# Mutating a nanobody against an archaeal phosphatase

The target is an archaeal protein annotated as a protein tyrosine phosphatase (ARSC2, arsC). The site is mostly loop, bordered by a strand and a helix.

Target sequence: MRILFVCVGNSCRSQMAEGWARHLGLEAASAGTRPETEVAALAITVMGEVGIDISSQSPSHANEQQADQFDQVISMGCGVECPVHLPLVADWKLSDPYGGDIEEYRNCRDAIATRVRGLVKQ

Starting nanobody: QVQLQESGGGLVQAGGSLRLSCTTSGFTVSIAAVSWFRQAPGEEREFVGAIAARVGYTDYADSVKGRFTISRDNAKNTFYLQMNSLKTEDTAVYYCAKDKANFVSDNAEGMAYWGQGTQVTVSS

Structure prediction before any mutation:
């Protein structure tokens, strides 16, 4: 199963979701509607705490993704800027930890883990 | 003119099964997303599960995962909620709902269209 995770910045939520999905054996990518320049340092840190290395991942724009490359496209929370060319199947509306402390990142990491495990068992 | 109507509720013993139907009109079922919610007395509406019919993506609340299954019949313009291994805490009014979007969301406040609800009562 090939999954694209989308959020606004593609530095936190969707990067952690890509990391979790790959760890659990899925083909995954991520993108942002207004991507940041790099993956958030705290996202890398909290994923590392659970043994998942996302330090080689990078933000990219959702417009660079083609819908036919994915079986499912899932938003972490795109707000009013959901990409119209990507056929979303769900919007998880996860809180954005960007600018928050490490505990907010840990909570986001764990919420994503629960959601991604649900995708594997489908 | 989007309409949703639930049916199939009733009284059932714990451990039993029940299948709810959500008959729809005013949209194309094969590309739509429909959600199920429930509300017990004195509580807020709680997400139960949803389906994005285009690809068959489903999502379920943790409390019902493994026991409830959502499906659809495009020819009958109907979505189903199959409820197995019912518990007394599943007692609620069950609603089907639709956002204007064709993807799943678990947010009741974002739903644009609701059915009138059907009562499910699980006795011990």
């Amino acid at each position: 199963m090939r999954i694209l995770f989308v959020c606004v910045g593609n530095s936190c939520r969707s990067q952690m979701a890509e990391g979790w999905a790959r760890h659990l054996g899925l083909e995954a990518a991520s993108a942002g509607t207004r991507p940041e320049t790099e993956v958030a340092a705290l996202a890398i840190t909290v994923m590392g705490e659970v043994g998942i290395d996302i330090s080689s991942q990078s933000p990219s724009h959702a417009n660079e993704q083609q819908a036919d490359q994915f079986d499912q496209v899932i938003s972490m929370g795109c707000g009013v800027e959901c990409p119209v060319h990507l056929p979303l199947v769900a919007d998880w509306k996860l809180s954005d930890p960007y600018g928050g402390d490490i505990e907010e990142y840990r909570n986001c990491r764990d919420a994503i883990a629960t959601r991604v495990r649900g995708l594997v068992k489908q | 003119q989007v309409q949703l109507q639930e049916s199939g509720g009733g009284l059932v013993q714990a451990g039993g099964s029940l299948r709810l139907s959500c008959t729809t009109s005013g949209f194309t079922v094969s590309i739509a997303a429909v959600s199920w919610f429930r509300q017990a007395p004195g509580e807020e509406r709680e997400f139960v599960g949803a389906i994005a019919a285009r690809v068959g993506y489903t999502d379920y609340a943790d409390s019902v995962k493994g026991r409830f299954t959502i499906s659809r019949d495009n020819a009958k313009n109907t979505f189903y909620l199959q409820m197995n291994s019912l518990k007394t805490e599943d007692t609620a009014v069950y609603y089907c709902a639709k956002d204007k979007a064709n993807f799943v969301s678990d947010n009741a406040e974002g739903m644009a269209y609701w059915g009138q609800g059907t009562q499910v009562t699980v006795s011990s």

All structures here are predictions, and every effect on binding is computed from them rather than measured. Numbering runs sequentially along each chain, without an antibody scheme.

Two nanobody loops make the starting interface. CDR2 gathers around target Val89 and reaches the helix, where binder Asp59 pairs with target Arg115. CDR3 lies along the target loop from Leu88 to Lys93.

1. Problem: Does mutating alanine 101 to arginine and glycine 110 to aspartate improve complementarity? Solution: Yes, predicted binding improves, and this candidate becomes the running best. Neither original CDR3 residue holds a steady contact. Now Asp110 forms a salt bridge with target Lys93, which loses its hydrogen bond to binder Ser105, while Arg101 grazes target Gly79 and Cys82. The charge pair plausibly helps, but neither mutation is tested alone.

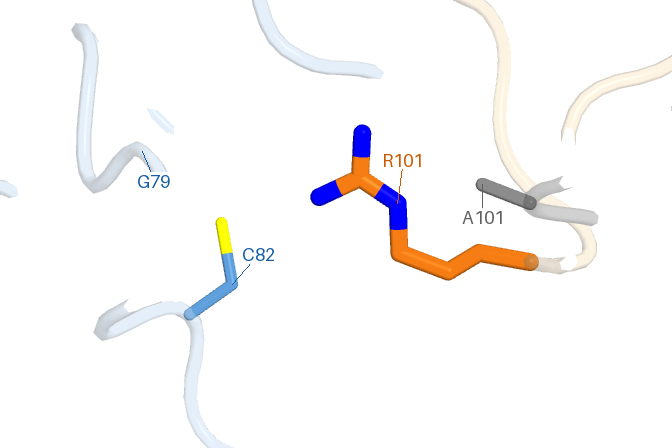
Alanine 101 to arginine near target Gly79 and Cys82, with the old side chain gray, the new one orange and target residues blue. Only one of the repeated predictions is pictured each time, with dashes for its possible hydrogen bonds; the discussion ignores those that don't recur across predictions.

2. Problem: Should I worry that phenylalanine 103 to tyrosine might wreck binding? Solution: No, it seems to leave predicted binding alone. Either ring rests against target Leu88, Val89, Ala90 and Asp91, and the added hydroxyl finds no evident partner. The running best keeps Phe103.

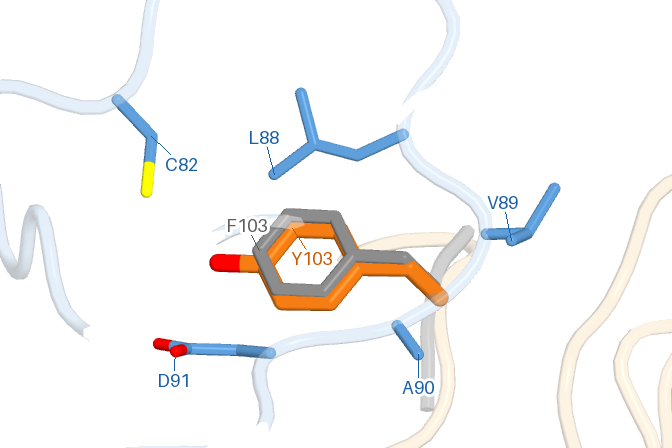
Phenylalanine 103 to tyrosine beside target Leu88 through Asp91.

3. Problem: Threonine 58 to asparagine: keep or toss? Solution: Toss; modelled binding worsens sharply. In CDR2, Thr58 hydrogen-bonds through its backbone to target Gln122, whereas the candidate cannot be placed reliably. A backbone bond does not explain this sensitivity, though threonine's branched side chain may support the local shape.

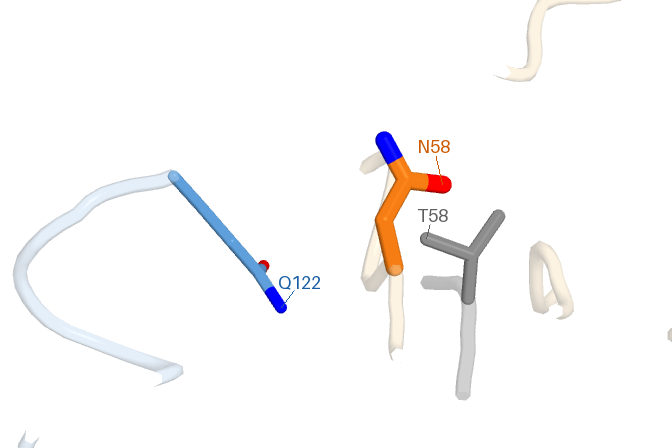
Threonine 58 to asparagine beside target Gln122.

4. Problem: Is threonine 58 to serine, together with aspartate 110 to tyrosine, favourable or unfavourable? Solution: Strongly unfavourable, as predicted. The old residues contact target Gln122 and Lys93 respectively, but the new complex is too uncertain to read. Serine drops a methyl group and tyrosine removes the salt bridge's negative charge, so either could be responsible.

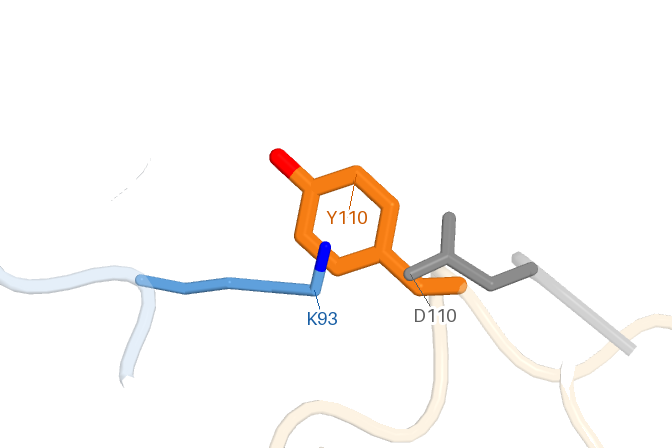
Aspartate 110 to tyrosine beside target Lys93.

5. Problem: Is valine 104 to serine harmful or helpful? Solution: Very harmful, according to the prediction. In CDR3, Val104 makes backbone-to-backbone hydrogen bonds with target Val89 and Asp91 and sits against Ala90. With serine, no dependable binding arrangement emerges. Valine favours an extended backbone, so it may hold this strand-like pairing in shape.

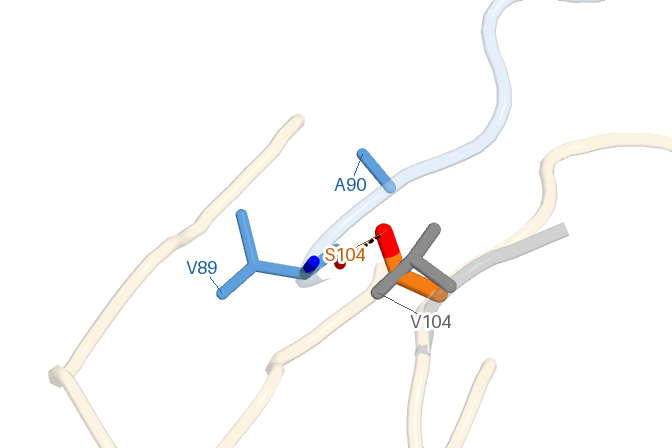
Valine 104 to serine beside target Val89 and Ala90.

6. Problem: Would ordering tyrosine 57 to glutamate plus valine 104 to alanine give me a better binder? Solution: No, a much worse one is expected. In CDR2, Tyr57 covers target Val89, Ala90 and Leu119 and hydrogen-bonds to Trp92, while binder Val104 also meets Ala90. The candidate has no convincing docked position. Both mutations remove nonpolar surface, and their effects cannot be separated here.

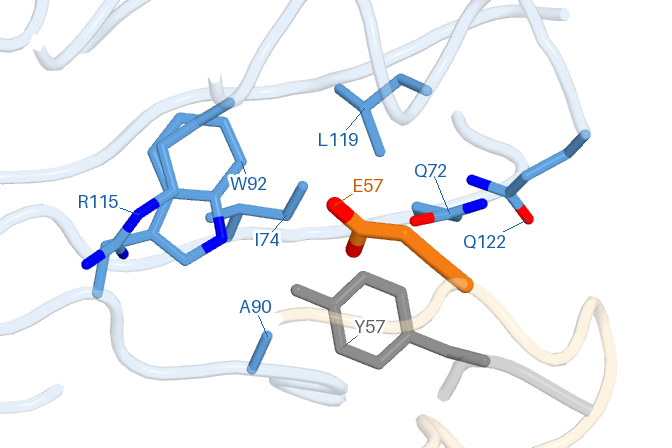
Tyrosine 57 to glutamate among target Ala90, Trp92, Arg115 and Leu119.

7. Problem: Does tyrosine 57 to alanine improve the fit to the target? Solution: No, computed binding worsens greatly, and the model cannot settle on a placement. A methyl group probably cannot replace the ring's contact with the target's hydrophobic patch, and it offers no hydrogen bond to target Trp92.

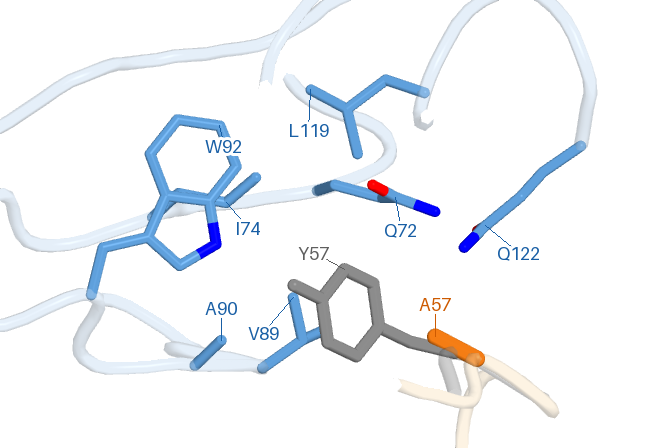
Tyrosine 57 to alanine, laid onto the earlier design's pose, near target Val89, Ala90, Trp92 and Leu119.

8. Problem: Should I fear for binding with asparagine 107 to aspartate? Solution: No, it is predicted to enhance it. In CDR3, Asn107 already leans on target Lys93. Aspartate, nearly identical in shape, preserves that contact and adds a salt bridge, which likely explains the gain. Asp107 joins Arg101 and Asp110 in the running best.

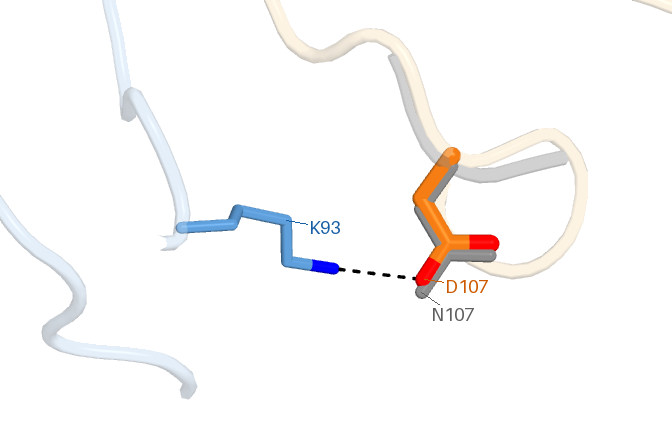
Asparagine 107 to aspartate beside target Lys93.

9. Problem: Arginine 54 to lysine: keep or toss? Solution: Toss; predicted binding worsens. Arg54 in CDR2 hydrogen-bonds to the backbone of target Pro87, while lysine makes no lasting contact. Both are positive, so arginine's reach and broad hydrogen-bonding tip seem to matter beyond its charge.

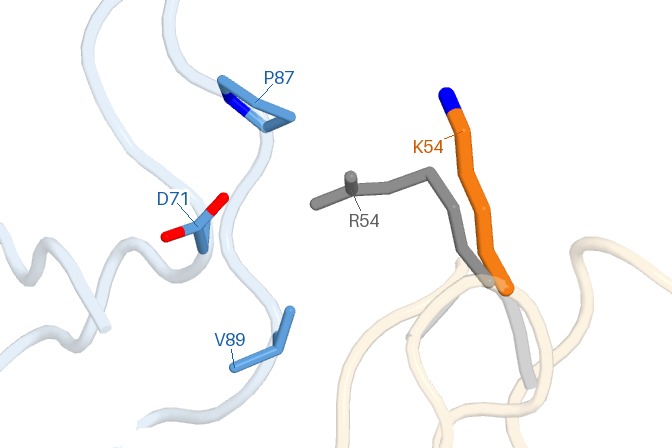
Arginine 54 to lysine near target Asp71, Pro87 and Val89.

10. Problem: Is tyrosine 57 to leucine favourable or unfavourable? Solution: Highly unfavourable in the model. Leucine touches target Gln122, giving up tyrosine's contacts with Val89, Ala90, Trp92 and Leu119. Binder Asp110 also ends up near the like charge of target Asp91. Hydrophobicity alone apparently cannot substitute for a ring with a hydroxyl.

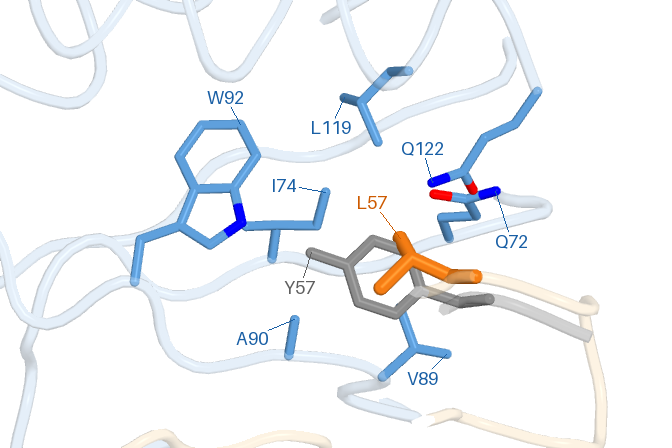
Tyrosine 57 to leucine among target Val89, Trp92, Leu119 and Gln122.

11. Problem: Is alanine 52 to asparagine harmful or helpful? Solution: Helpful, the prediction suggests, and Asn52 enters the running best. This CDR2 residue keeps alanine's contact with target Val89 and adds a hydrogen bond to its backbone. Binder Arg101 also gains one to the backbone of target Val80. Loops often leave backbone groups exposed, which may be why a small amide suits this spot.

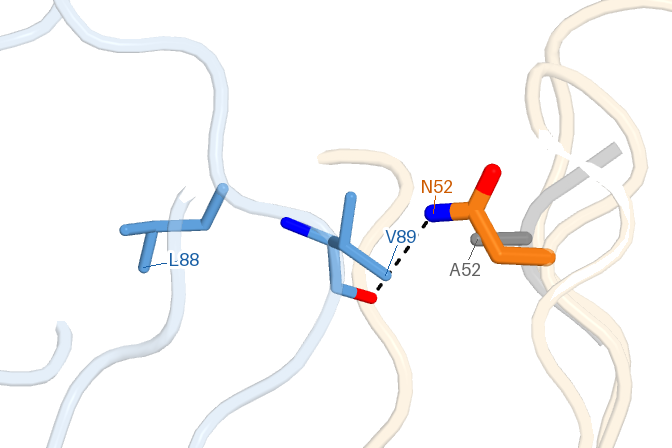
Alanine 52 to asparagine beside target Leu88 and Val89.

12. Problem: Would ordering valine 104 to leucine get me a better binder? Solution: No, a far worse one is predicted. Leucine retains the backbone pairing and the contact with target Ala90, but binder Arg101 loses its hydrogen bonds to the backbone of target Gly79 and Val80. The local contacts do not explain the drop; perhaps the longer side chain shifts CDR3.

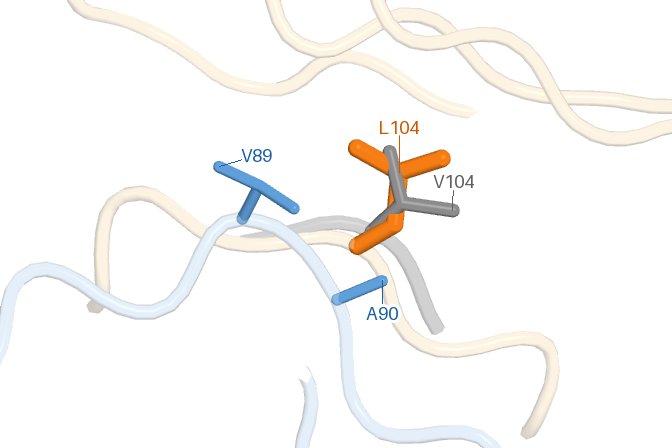
Valine 104 to leucine beside target Val89 and Ala90.

13. Problem: Does valine 55 to lysine improve complementarity? Solution: No, modelled binding falls steeply. Either side chain touches target Val89, but with lysine, binder Arg54 and Arg101 lose their hydrogen bonds to the target backbone. A long, positive residue next to Arg54 may disturb how the nanobody sits.

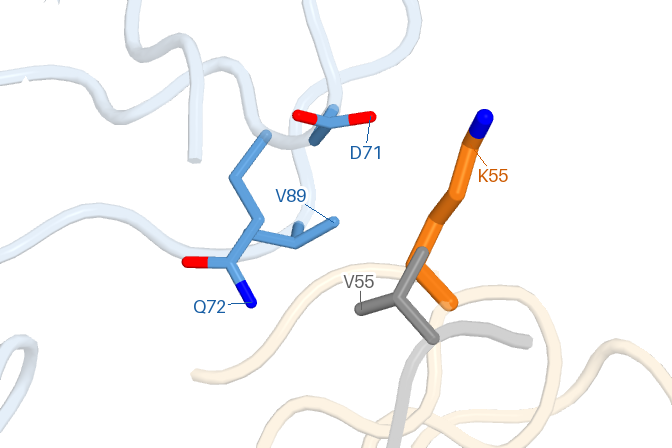
Valine 55 to lysine near target Asp71, Gln72 and Val89.

14. Problem: Should I worry about phenylalanine 103 to asparagine combined with valine 104 to histidine? Solution: Yes, binding is predicted to worsen severely. The original pair lines target Leu88 through Asp91, and the replacements yield no trustworthy complex. Lost hydrophobic contact is a plausible cause, although position 104 is sensitive enough that the role of Asn103 stays unclear.

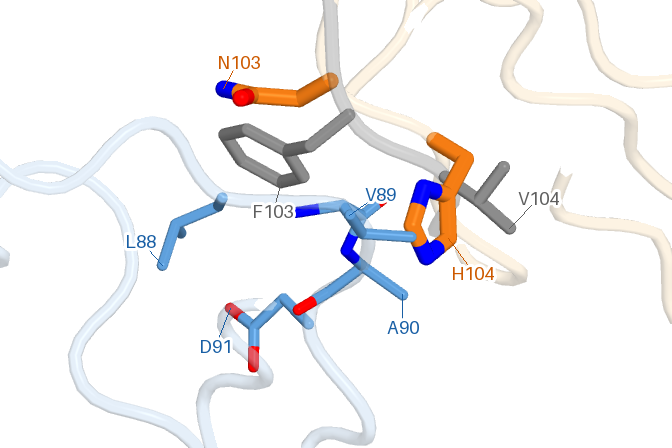
Phenylalanine 103 to asparagine and valine 104 to histidine, laid onto the earlier design's pose, beside target Leu88 through Asp91.

15. Problem: Asparagine 52 to tyrosine with threonine 58 to histidine: keep or toss? Solution: Toss; computed binding is much worse. Tyr52 still touches target Val89 but lacks asparagine's hydrogen bond. His58 keeps the backbone bond to target Gln122 and also rests against it. Elsewhere, binder Arg54 and Arg101 lose their bonds to target Pro87 and Val80 respectively. Extra bulk at either position could be displacing the nanobody.

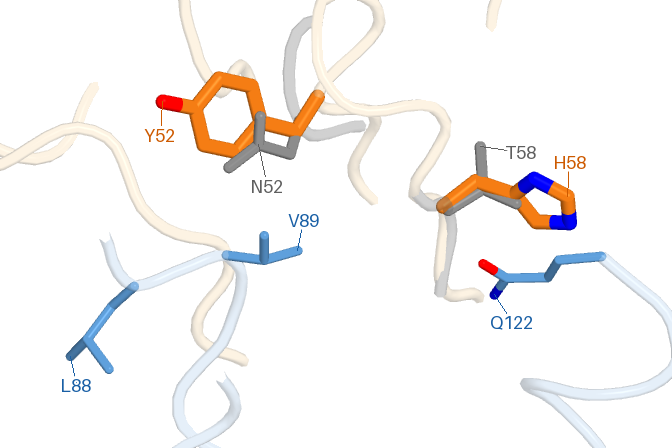
Asparagine 52 to tyrosine and threonine 58 to histidine near target Leu88, Val89 and Gln122.

The best design overall is candidate 11, which carries Asn52, Arg101, Asp107 and Asp110. It is predicted to bind far better than the start, and its interface is modelled with confidence.

Final sequence: QVQLQESGGGLVQAGGSLRLSCTTSGFTVSIAAVSWFRQAPGEEREFVGAINARVGYTDYADSVKGRFTISRDNAKNTFYLQMNSLKTEDTAVYYCAKDKRNFVSDDAEDMAYWGQGTQVTVSS

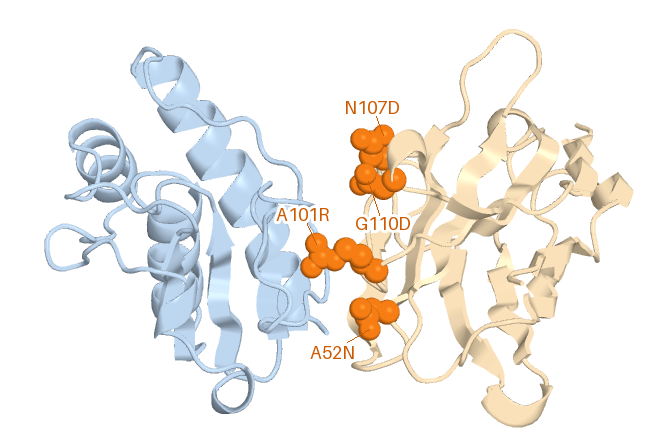
The final complex, with the target pale blue, the binder pale orange and side chains that differ from the start as orange spheres.

The predictions favour a binder that covers target Val89 and Ala90 with closely fitting side chains: tyrosine at 57, compact valines at 55 and 104, and an aromatic ring at 103, where phenylalanine and tyrosine do about equally well. Around this core, they favour hydrogen bonds to the target's loop backbone from Asn52, Arg54 and Arg101, with threonine retained at 58. Acidic side chains suit the target's positive residues, with binder Asp107 and Asp110 facing Lys93 and the unvaried Asp59 facing Arg115.

They argue against removing the ring at 57, shrinking or enlarging Val104, placing lysine at 54 or 55, and adding bulk at 52 and 58 together. Even a mutation that preserves its own contacts can cost hydrogen bonds elsewhere in the modelled interface.